# Swapping side chains on a nanobody against a peptidylprolyl isomerase

The starting design is a nanobody that meets its target, a peptidylprolyl isomerase, with all three binding loops. CDR3 reaches into an aromatic pocket, CDR2 lies against a charged patch, and CDR1 follows the edge of a strand.

Target: MRFFTLFSVALTSLLSTSALAAEEVKPNGLKIEVTHEVKCNRPTKNGDNIEMHYSGYLLDGTKFDASYDRGSPLTFKLGTGRVIKGWDQGLQDMCIGEKRKLTIPPSLAYGQRAVGPIPAGSTLVFDTELVAISGVPKEDL

Starting nanobody: QVQLQESGGGLVQAGGSLRLSCAASGNPSALDAAGWYRQAPGKEREFVAAIFSLDKTSYADSVKGRFTISRDNAKNTVYLQMNSLKPEDTAVYYCASIMLNYWGQGTQVTVSS

In silico complex, binder last:
Amino acid sequence: MRFFTLFSVALTSLLSTSALAAEEVKPNGLKIEVTHEVKCNRPTKNGDNIEMHYSGYLLDGTKFDASYDRGSPLTFKLGTGRVIKGWDQGLQDMCIGEKRKLTIPPSLAYGQRAVGPIPAGSTLVFDTELVAISGVPKEDL
Amino acid sequence: QVQLQESGGGLVQAGGSLRLSCAASGNPSALDAAGWYRQAPGKEREFVAAIFSLDKTSYADSVKGRFTISRDNAKNTVYLQMNSLKPEDTAVYYCASIMLNYWGQGTQVTVSS
């Protein structure tokens, strides 16, 4: 039992560093996958002004937009409806430098509205990177 | 304090042209992914045109070949060139930040037959 518990903890740590990162699927269908873990004492919270790099894809892998192609991150106030619901929910509790893959059902994205190259009823996939939180220094851990 | 300000609307005869402008202030990323939408009286707001990274554009079928979206990053401004206007193009036209959920106040376009 005691050695068994230590193996479980060690195996969990190895899985966190080797392949697929921690994944959560919320009851509303939002899927959050941490693809590059960063530890910090001051993660994102509602009301933060954050800078976010992203690449956006349709479920079939078609890229429709990327902040990297513009050379600058997107800046917005988190948790205030400035972005789709899947972002407001999926970018909580995120450390500067952390990366997440968000798979966002249409109800948390644009719903039944077509938006340029995004068809109505689209599930969207975003690779995200937290670049900065305004007024919060990056932590040296 | 992001503001999107549309201009260039007005009255024009069928077959004519207008150029709409949308200037952004308060957030340099506001028009990185930008769109034009329109709403005619008694109808739902509908998509017209969008511009994304690397000036990738998309158009509603009803305006393809007649409307052109473009961007001037130095002026933080997006344009909609509307040619061969038809009475069914009559609507309030809104500029929007696609990623940031900011909307302009709208500008009226009226196309007379």

Every structure and outcome here is computed, and none comes from a measurement. Numbering runs sequentially along each chain, without an antibody scheme.

The binder's Met99 sits among target Tyr54, Leu74, Trp87 and Phe126. Binder Ser53 hydrogen-bonds to target Asp65, while binder Ser29 bonds to the backbone of target Pro73. Each trial modifies the best design so far, the incumbent, and is judged against it.

## Trial 1: p.Phe52Met/p.Asn101Lys

Binder Phe52, in CDR2, rests against target Asp65 and Pro117. In CDR3, Asn101 hydrogen-bonds to the backbone of target Gly81 and Arg82.

Q: Does p.Phe52Met/p.Asn101Lys leave affinity intact?

A: It does more than that: predicted affinity rises sharply, and both swaps enter the incumbent. Met52 keeps the same neighbours. Lys101 gives up the Gly81 bond, retains the pairing with Arg82 and reaches target Val83. These flexible side chains may fit the surface better, though neither can be credited alone.

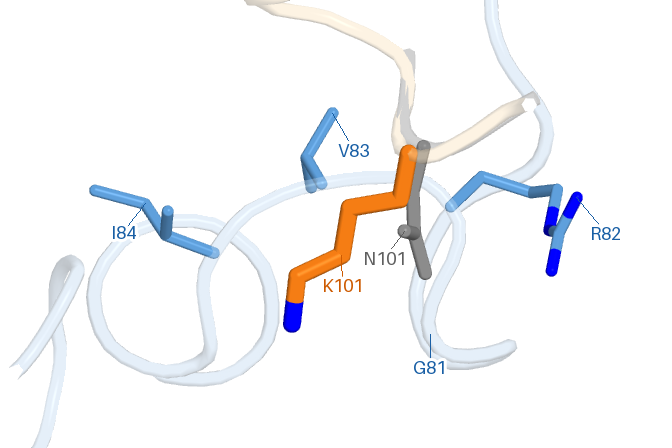
Binder p.Asn101Lys, with the old side chain in gray, the new one in orange, and target Gly81, Arg82, Val83 and Ile84 in blue. In every panel, a dashed line is a polar contact in that particular model; the discussion ignores those that don't recur across predictions.

## Trial 2: p.Ser53Tyr/p.Lys101Trp

Binder Ser53, in CDR2, hydrogen-bonds to target Asp65 and Ala66. Binder Lys101 lies along target Arg82 and Val83.

Q: Is p.Ser53Tyr/p.Lys101Trp a good idea or a bad idea for binding?

A: A bad idea; predicted binding drops steeply. Tyr53 spreads onto target Lys63 and Phe64 but loses serine's side-chain hydrogen bonds. Trp101 leaves Arg82 for target Tyr110. The added bulk probably cannot repay the lost bonds.

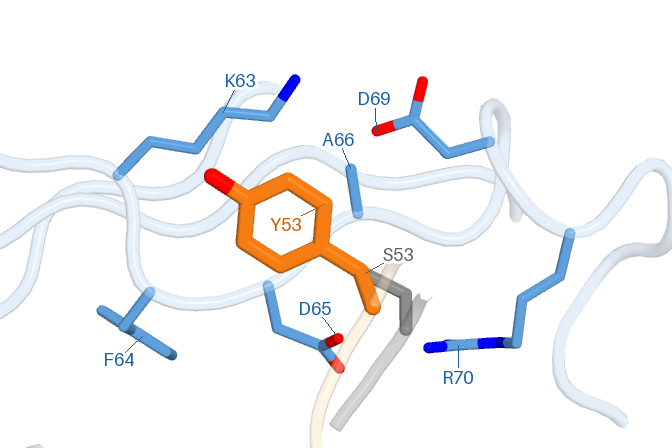
Binder p.Ser53Tyr near target Lys63, Phe64, Asp65 and Ala66.

## Trial 3: p.Tyr102His

Binder Tyr102, at the end of CDR3, leans on target Arg82.

Q: Is p.Tyr102His a gain-of-affinity swap?

A: No, predicted affinity is about the same, and the incumbent stays. His102 finds no lasting partner, which suggests that the tyrosine's contact contributes little.

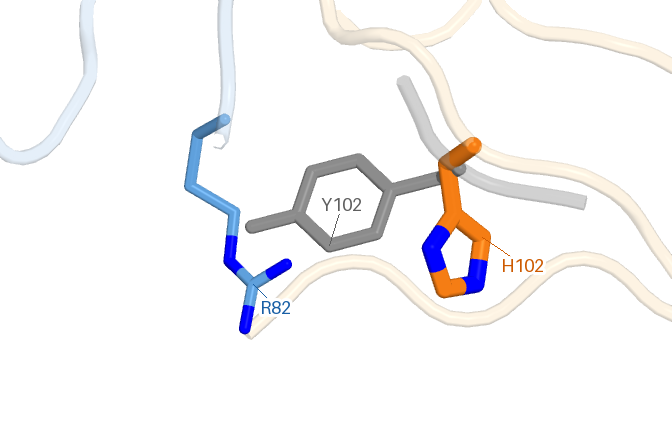
Binder p.Tyr102His beside target Arg82.

## Trial 4: p.Met99Arg

Binder Met99 occupies the pocket formed by target Tyr54, Leu74, Trp87 and Phe126.

Q: What does p.Met99Arg do to the strength of the complex?

A: It greatly weakens the modelled complex. Arg99 gains hydrogen bonds to target Tyr54 and Tyr110 and a salt bridge to target Asp65, but no longer touches Trp87 or Phe126. Binder Ile98 also loses its bond to Tyr110. Polar contacts seem a poor substitute for filling this hydrophobic pocket.

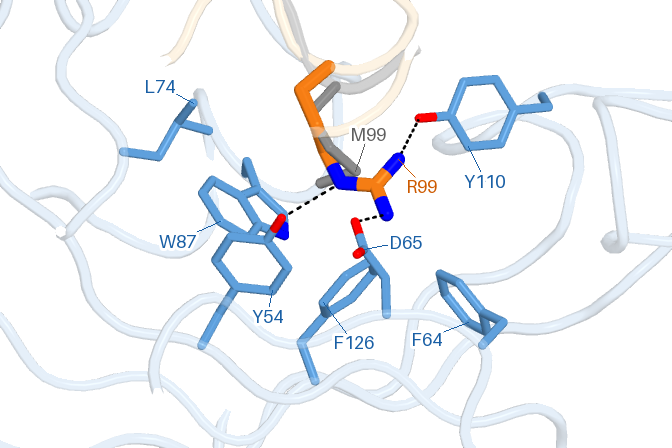
Binder p.Met99Arg among target Tyr54, Asp65, Trp87, Tyr110 and Phe126.

## Trial 5: p.Leu100Phe

Next along CDR3, binder Leu100 nestles against target Leu74 and Phe76.

Q: Does affinity survive p.Leu100Phe intact?

A: No, predicted affinity falls a long way. No reliable binding arrangement emerges, so contacts cannot explain the loss. Phenylalanine is also hydrophobic, but its rigid ring may be too large here.

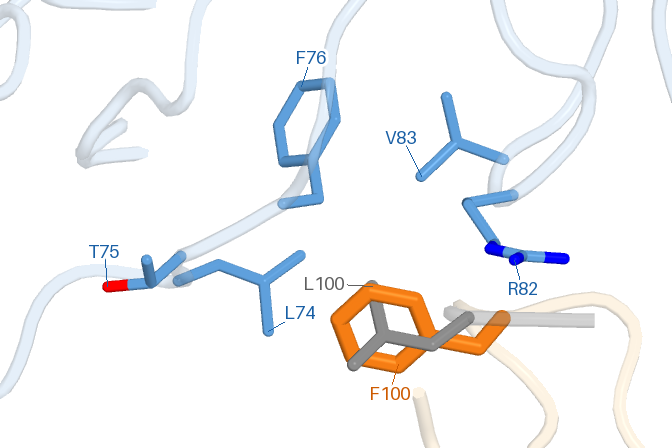
Binder p.Leu100Phe with target Leu74, Phe76 and Arg82.

## Trial 6: p.Ser29Gly

Binder Ser29, in CDR1, hydrogen-bonds to the target backbone at Pro73 and Thr75 and touches Leu74 between them.

Q: How about p.Ser29Gly: good or bad for binding?

A: Bad; computed binding is much weaker. Gly29 loses both bonds and only grazes Leu74. Removing the side chain probably frees the loop from the strand, and glycine's flexibility may add to the cost.

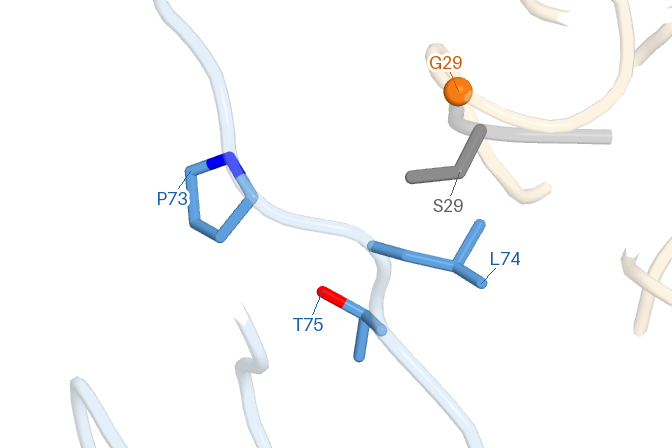
Binder p.Ser29Gly alongside target Pro73, Leu74 and Thr75.

## Trial 7: p.Ser53Asn

Binder Ser53 bonds to target Asp65 and to the backbone of target Ala66.

Q: Does p.Ser53Asn bring a gain in affinity?

A: No, it reduces predicted affinity. Asn53 preserves those bonds and adds one to target Arg70, so the contacts do not account for the result. The larger amide may be harder to accommodate.

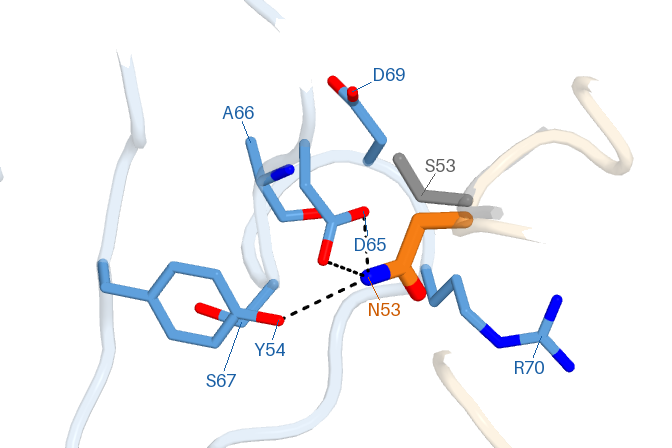
Binder p.Ser53Asn with target Asp65, Ala66 and Arg70.

## Trial 8: p.Ser29Gln

Binder Ser29 links CDR1 to the target stretch from Pro73 to Thr75.

Q: How does p.Ser29Gln affect the strength of the complex?

A: It strengthens the modelled complex, and Gln29 joins the incumbent. Glutamine makes the same contacts as serine. Elsewhere, binder Lys101 gains a bond to target Arg82, while binder Asn27, Met99 and Leu100 lose some contact. A hydrogen-bonding side chain appears useful here, but glutamine's advantage over serine is unexplained.

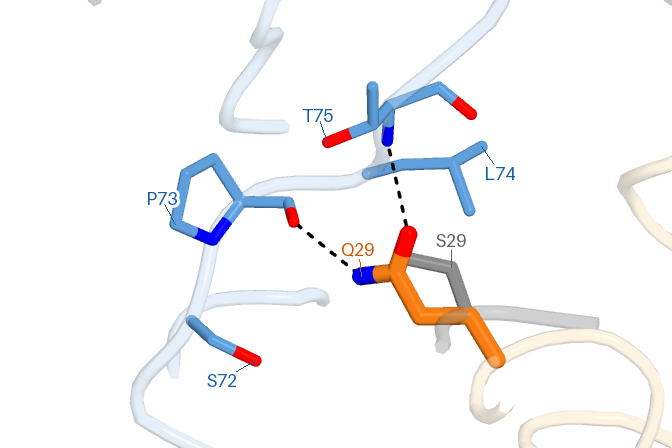
Binder p.Ser29Gln beside target Ser72, Pro73, Leu74 and Thr75.

## Trial 9: p.Lys56Arg

Binder Lys56, in CDR2, only brushes target Lys63.

Q: Does p.Lys56Arg leave affinity as it is?

A: No, predicted affinity increases, and the swap is carried forward. Arg56 forms a salt bridge with target Asp69, and binder framework residue Arg45 gains a backbone hydrogen bond to target Arg113. Arginine's longer reach plausibly brings enough attraction to outweigh the nearby positive charge of Lys63.

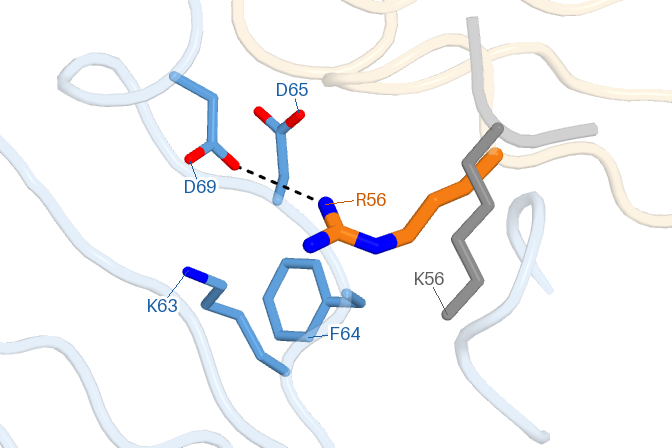
Binder p.Lys56Arg near target Lys63, Asp65 and Asp69.

## Trial 10: p.Ile98Val

Binder Ile98, in CDR3, touches target Val115 and bonds through its backbone to target Tyr110.

Q: Good idea or bad idea for binding: p.Ile98Val?

A: Neither, really. Predicted binding holds roughly steady, and the incumbent keeps isoleucine. The shorter valine loses Val115 but preserves the backbone bond, suggesting that the side-chain contact is dispensable.

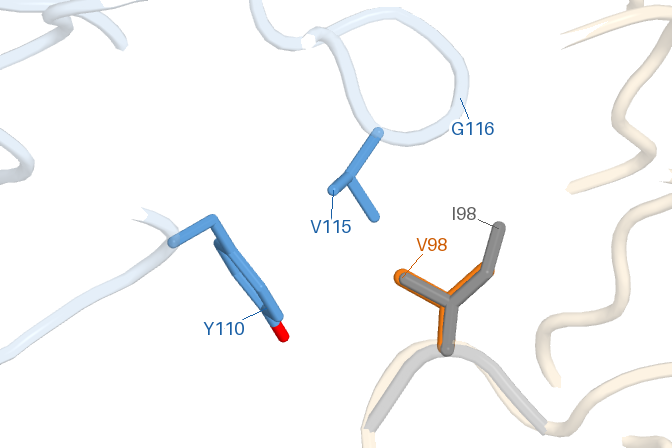
Binder p.Ile98Val with target Tyr110, Val115 and Gly116.

## Trial 11: p.Arg56Tyr/p.Lys101Leu

Binder Arg56 pairs with target Asp69. Binder Lys101 hydrogen-bonds to target Arg82 and also contacts target Val83 and Ile84.

Q: Is p.Arg56Tyr/p.Lys101Leu a gain-of-affinity pair?

A: No, it lowers predicted affinity. Tyr56 trades the salt bridge for contact with target Pro117. Leu101 keeps its neighbours but loses the backbone bonds to Arg82. Either polar loss could be responsible.

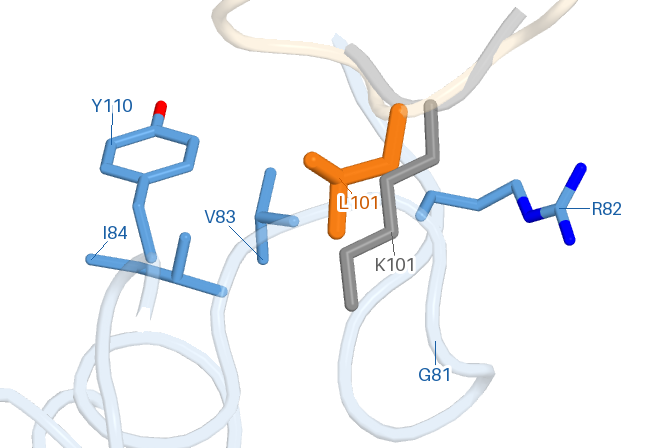
Binder p.Lys101Leu against target Arg82, Val83 and Ile84.

## Trial 12: p.Asp32Ala/p.Tyr102Arg

Binder Asp32, in CDR1, lies against target Arg70 and makes a backbone hydrogen bond to it. Binder Tyr102 rests on target Arg82.

Q: What does p.Asp32Ala/p.Tyr102Arg do to the complex's strength?

A: It weakens the predicted complex severely. Ala32 still touches Arg70 but loses the bond, and Arg102 has no stable contact. Both swaps make the binder more positive near target arginines, which is probably unfavorable.

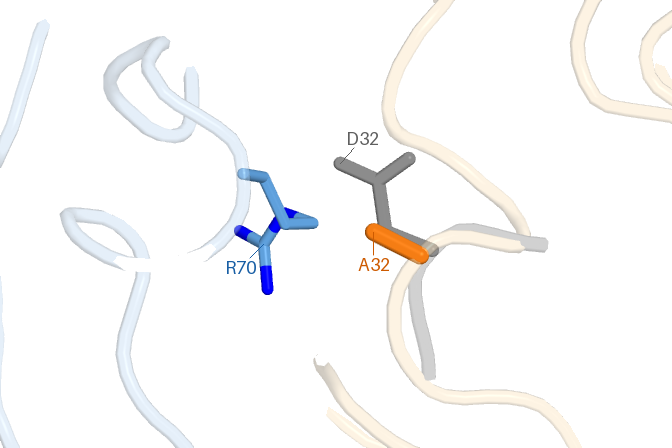
Binder p.Asp32Ala, from the paired swap, beside target Arg70.

## Trial 13: p.Asp32Ala

This time only binder Asp32, the partner of target Arg70, changes.

Q: Does p.Asp32Ala alone leave affinity intact?

A: No, predicted affinity drops, though less than with the pair. The Arg70 bond goes again, and binder Gln29 loses its hold on target Pro73, Leu74 and Thr75. Aspartate may help position CDR1 as well as complement the arginine. The milder loss suggests that Arg102 carries a cost of its own in the pair.

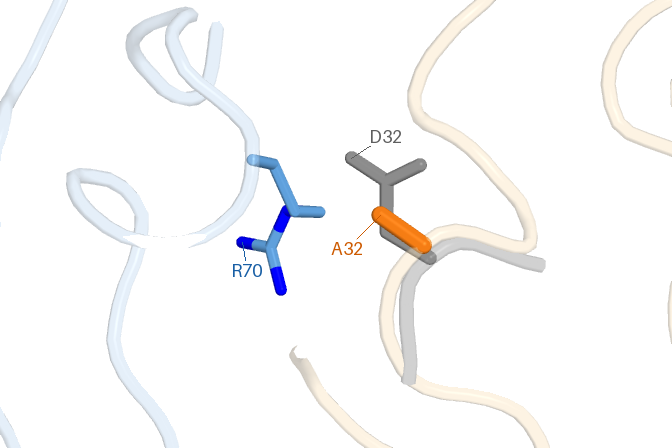
Binder p.Asp32Ala, as a single swap, beside target Arg70.

## Trial 14: p.Gln29Val/p.Met52Ile

Binder Gln29 bonds to the backbone of target Pro73 and Thr75, while binder Met52 contacts target Asp65 and Pro117.

Q: And p.Gln29Val/p.Met52Ile, a good or bad idea for binding?

A: A bad one; predicted binding falls sharply, and the nanobody cannot be placed with confidence. Valine has no side-chain hydrogen-bonding group, and both new residues branch close to the backbone, which may crowd the loops. Their effects cannot be separated.

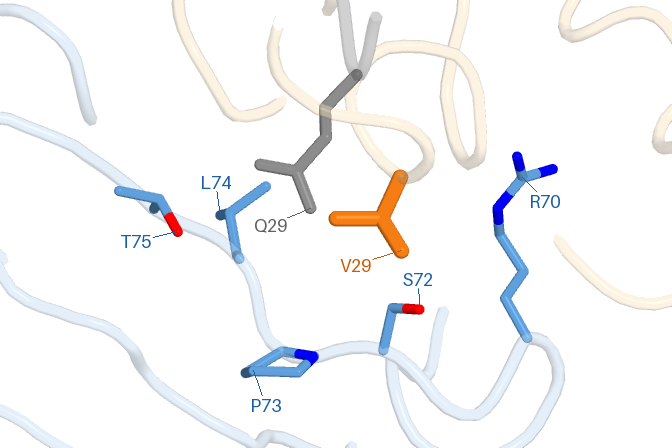
Binder p.Gln29Val near target Pro73, Leu74 and Thr75.

## Trial 15: p.Leu100Asp

In the incumbent, binder Leu100 sits against target Leu74 and Arg82.

Q: Does p.Leu100Asp count as a gain in affinity?

A: No, computed affinity is far lower, and the modelled arrangement is too uncertain to read contacts from. Although Arg82 offers an opposite charge, stripping water from aspartate beside hydrophobic Leu74 is likely costly. Together with the phenylalanine result, this suggests that both shape and hydrophobicity matter.

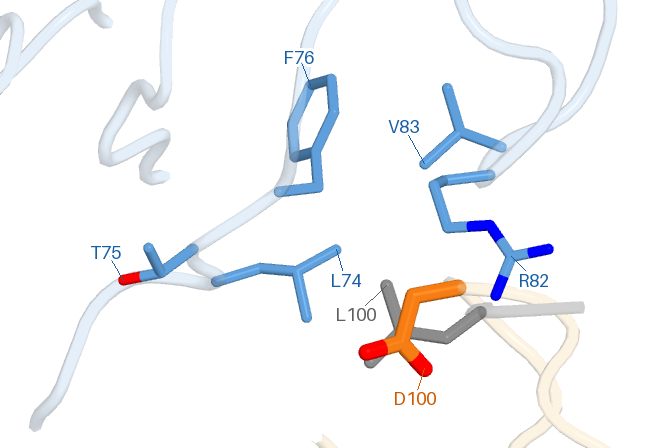
Binder p.Leu100Asp with target Leu74, Phe76 and Arg82.

## The final design: p.Ser29Gln/p.Phe52Met/p.Lys56Arg/p.Asn101Lys

The best design combines the swaps from trials 1, 8 and 9. Its interface is confidently modelled, and it is predicted to bind far better than the starting nanobody.

Final nanobody: QVQLQESGGGLVQAGGSLRLSCAASGNPQALDAAGWYRQAPGKEREFVAAIMSLDRTSYADSVKGRFTISRDNAKNTVYLQMNSLKPEDTAVYYCASIMLKYWGQGTQVTVSS

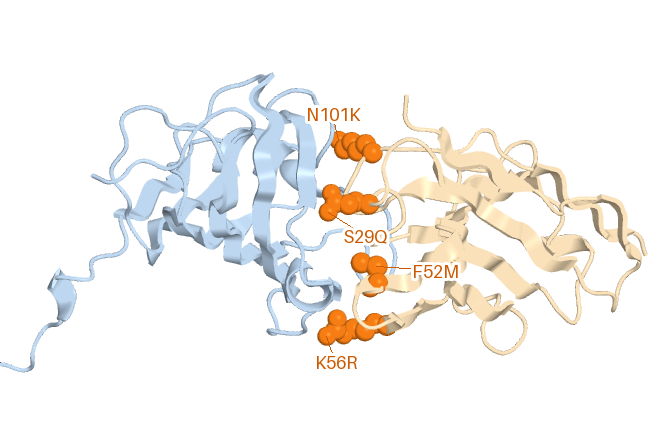
The whole final complex, with the target in pale blue, the binder in pale orange and the side chains that differ from the start as orange spheres.

## What this target wants from a binder

The predictions favor a hydrophobic centre in CDR3, with Met99 against target Tyr54, Trp87 and Phe126, and Leu100 beside target Leu74. Next to it, they favor binder Lys101 pairing backbones with target Arg82, and binder Met52 against target Pro117, although these two residues are only shown to help together.

Around that centre, the preferred binder residues are polar: Gln29 for the target backbone at Pro73 and Thr75, Asp32 for target Arg70, a small Ser53 for target Asp65, and Arg56 for target Asp69. Binder positions 98 and 102 are more forgiving, accepting valine and histidine respectively.

The predictions argue against charge at binder positions 99 and 100, extra bulk at 53 or 100, glycine at 29, and losing the acid at 32. Arginine at 102 also looks unfavorable. As Arg99 and Asn53 show, a swap can add hydrogen bonds and still lower predicted affinity.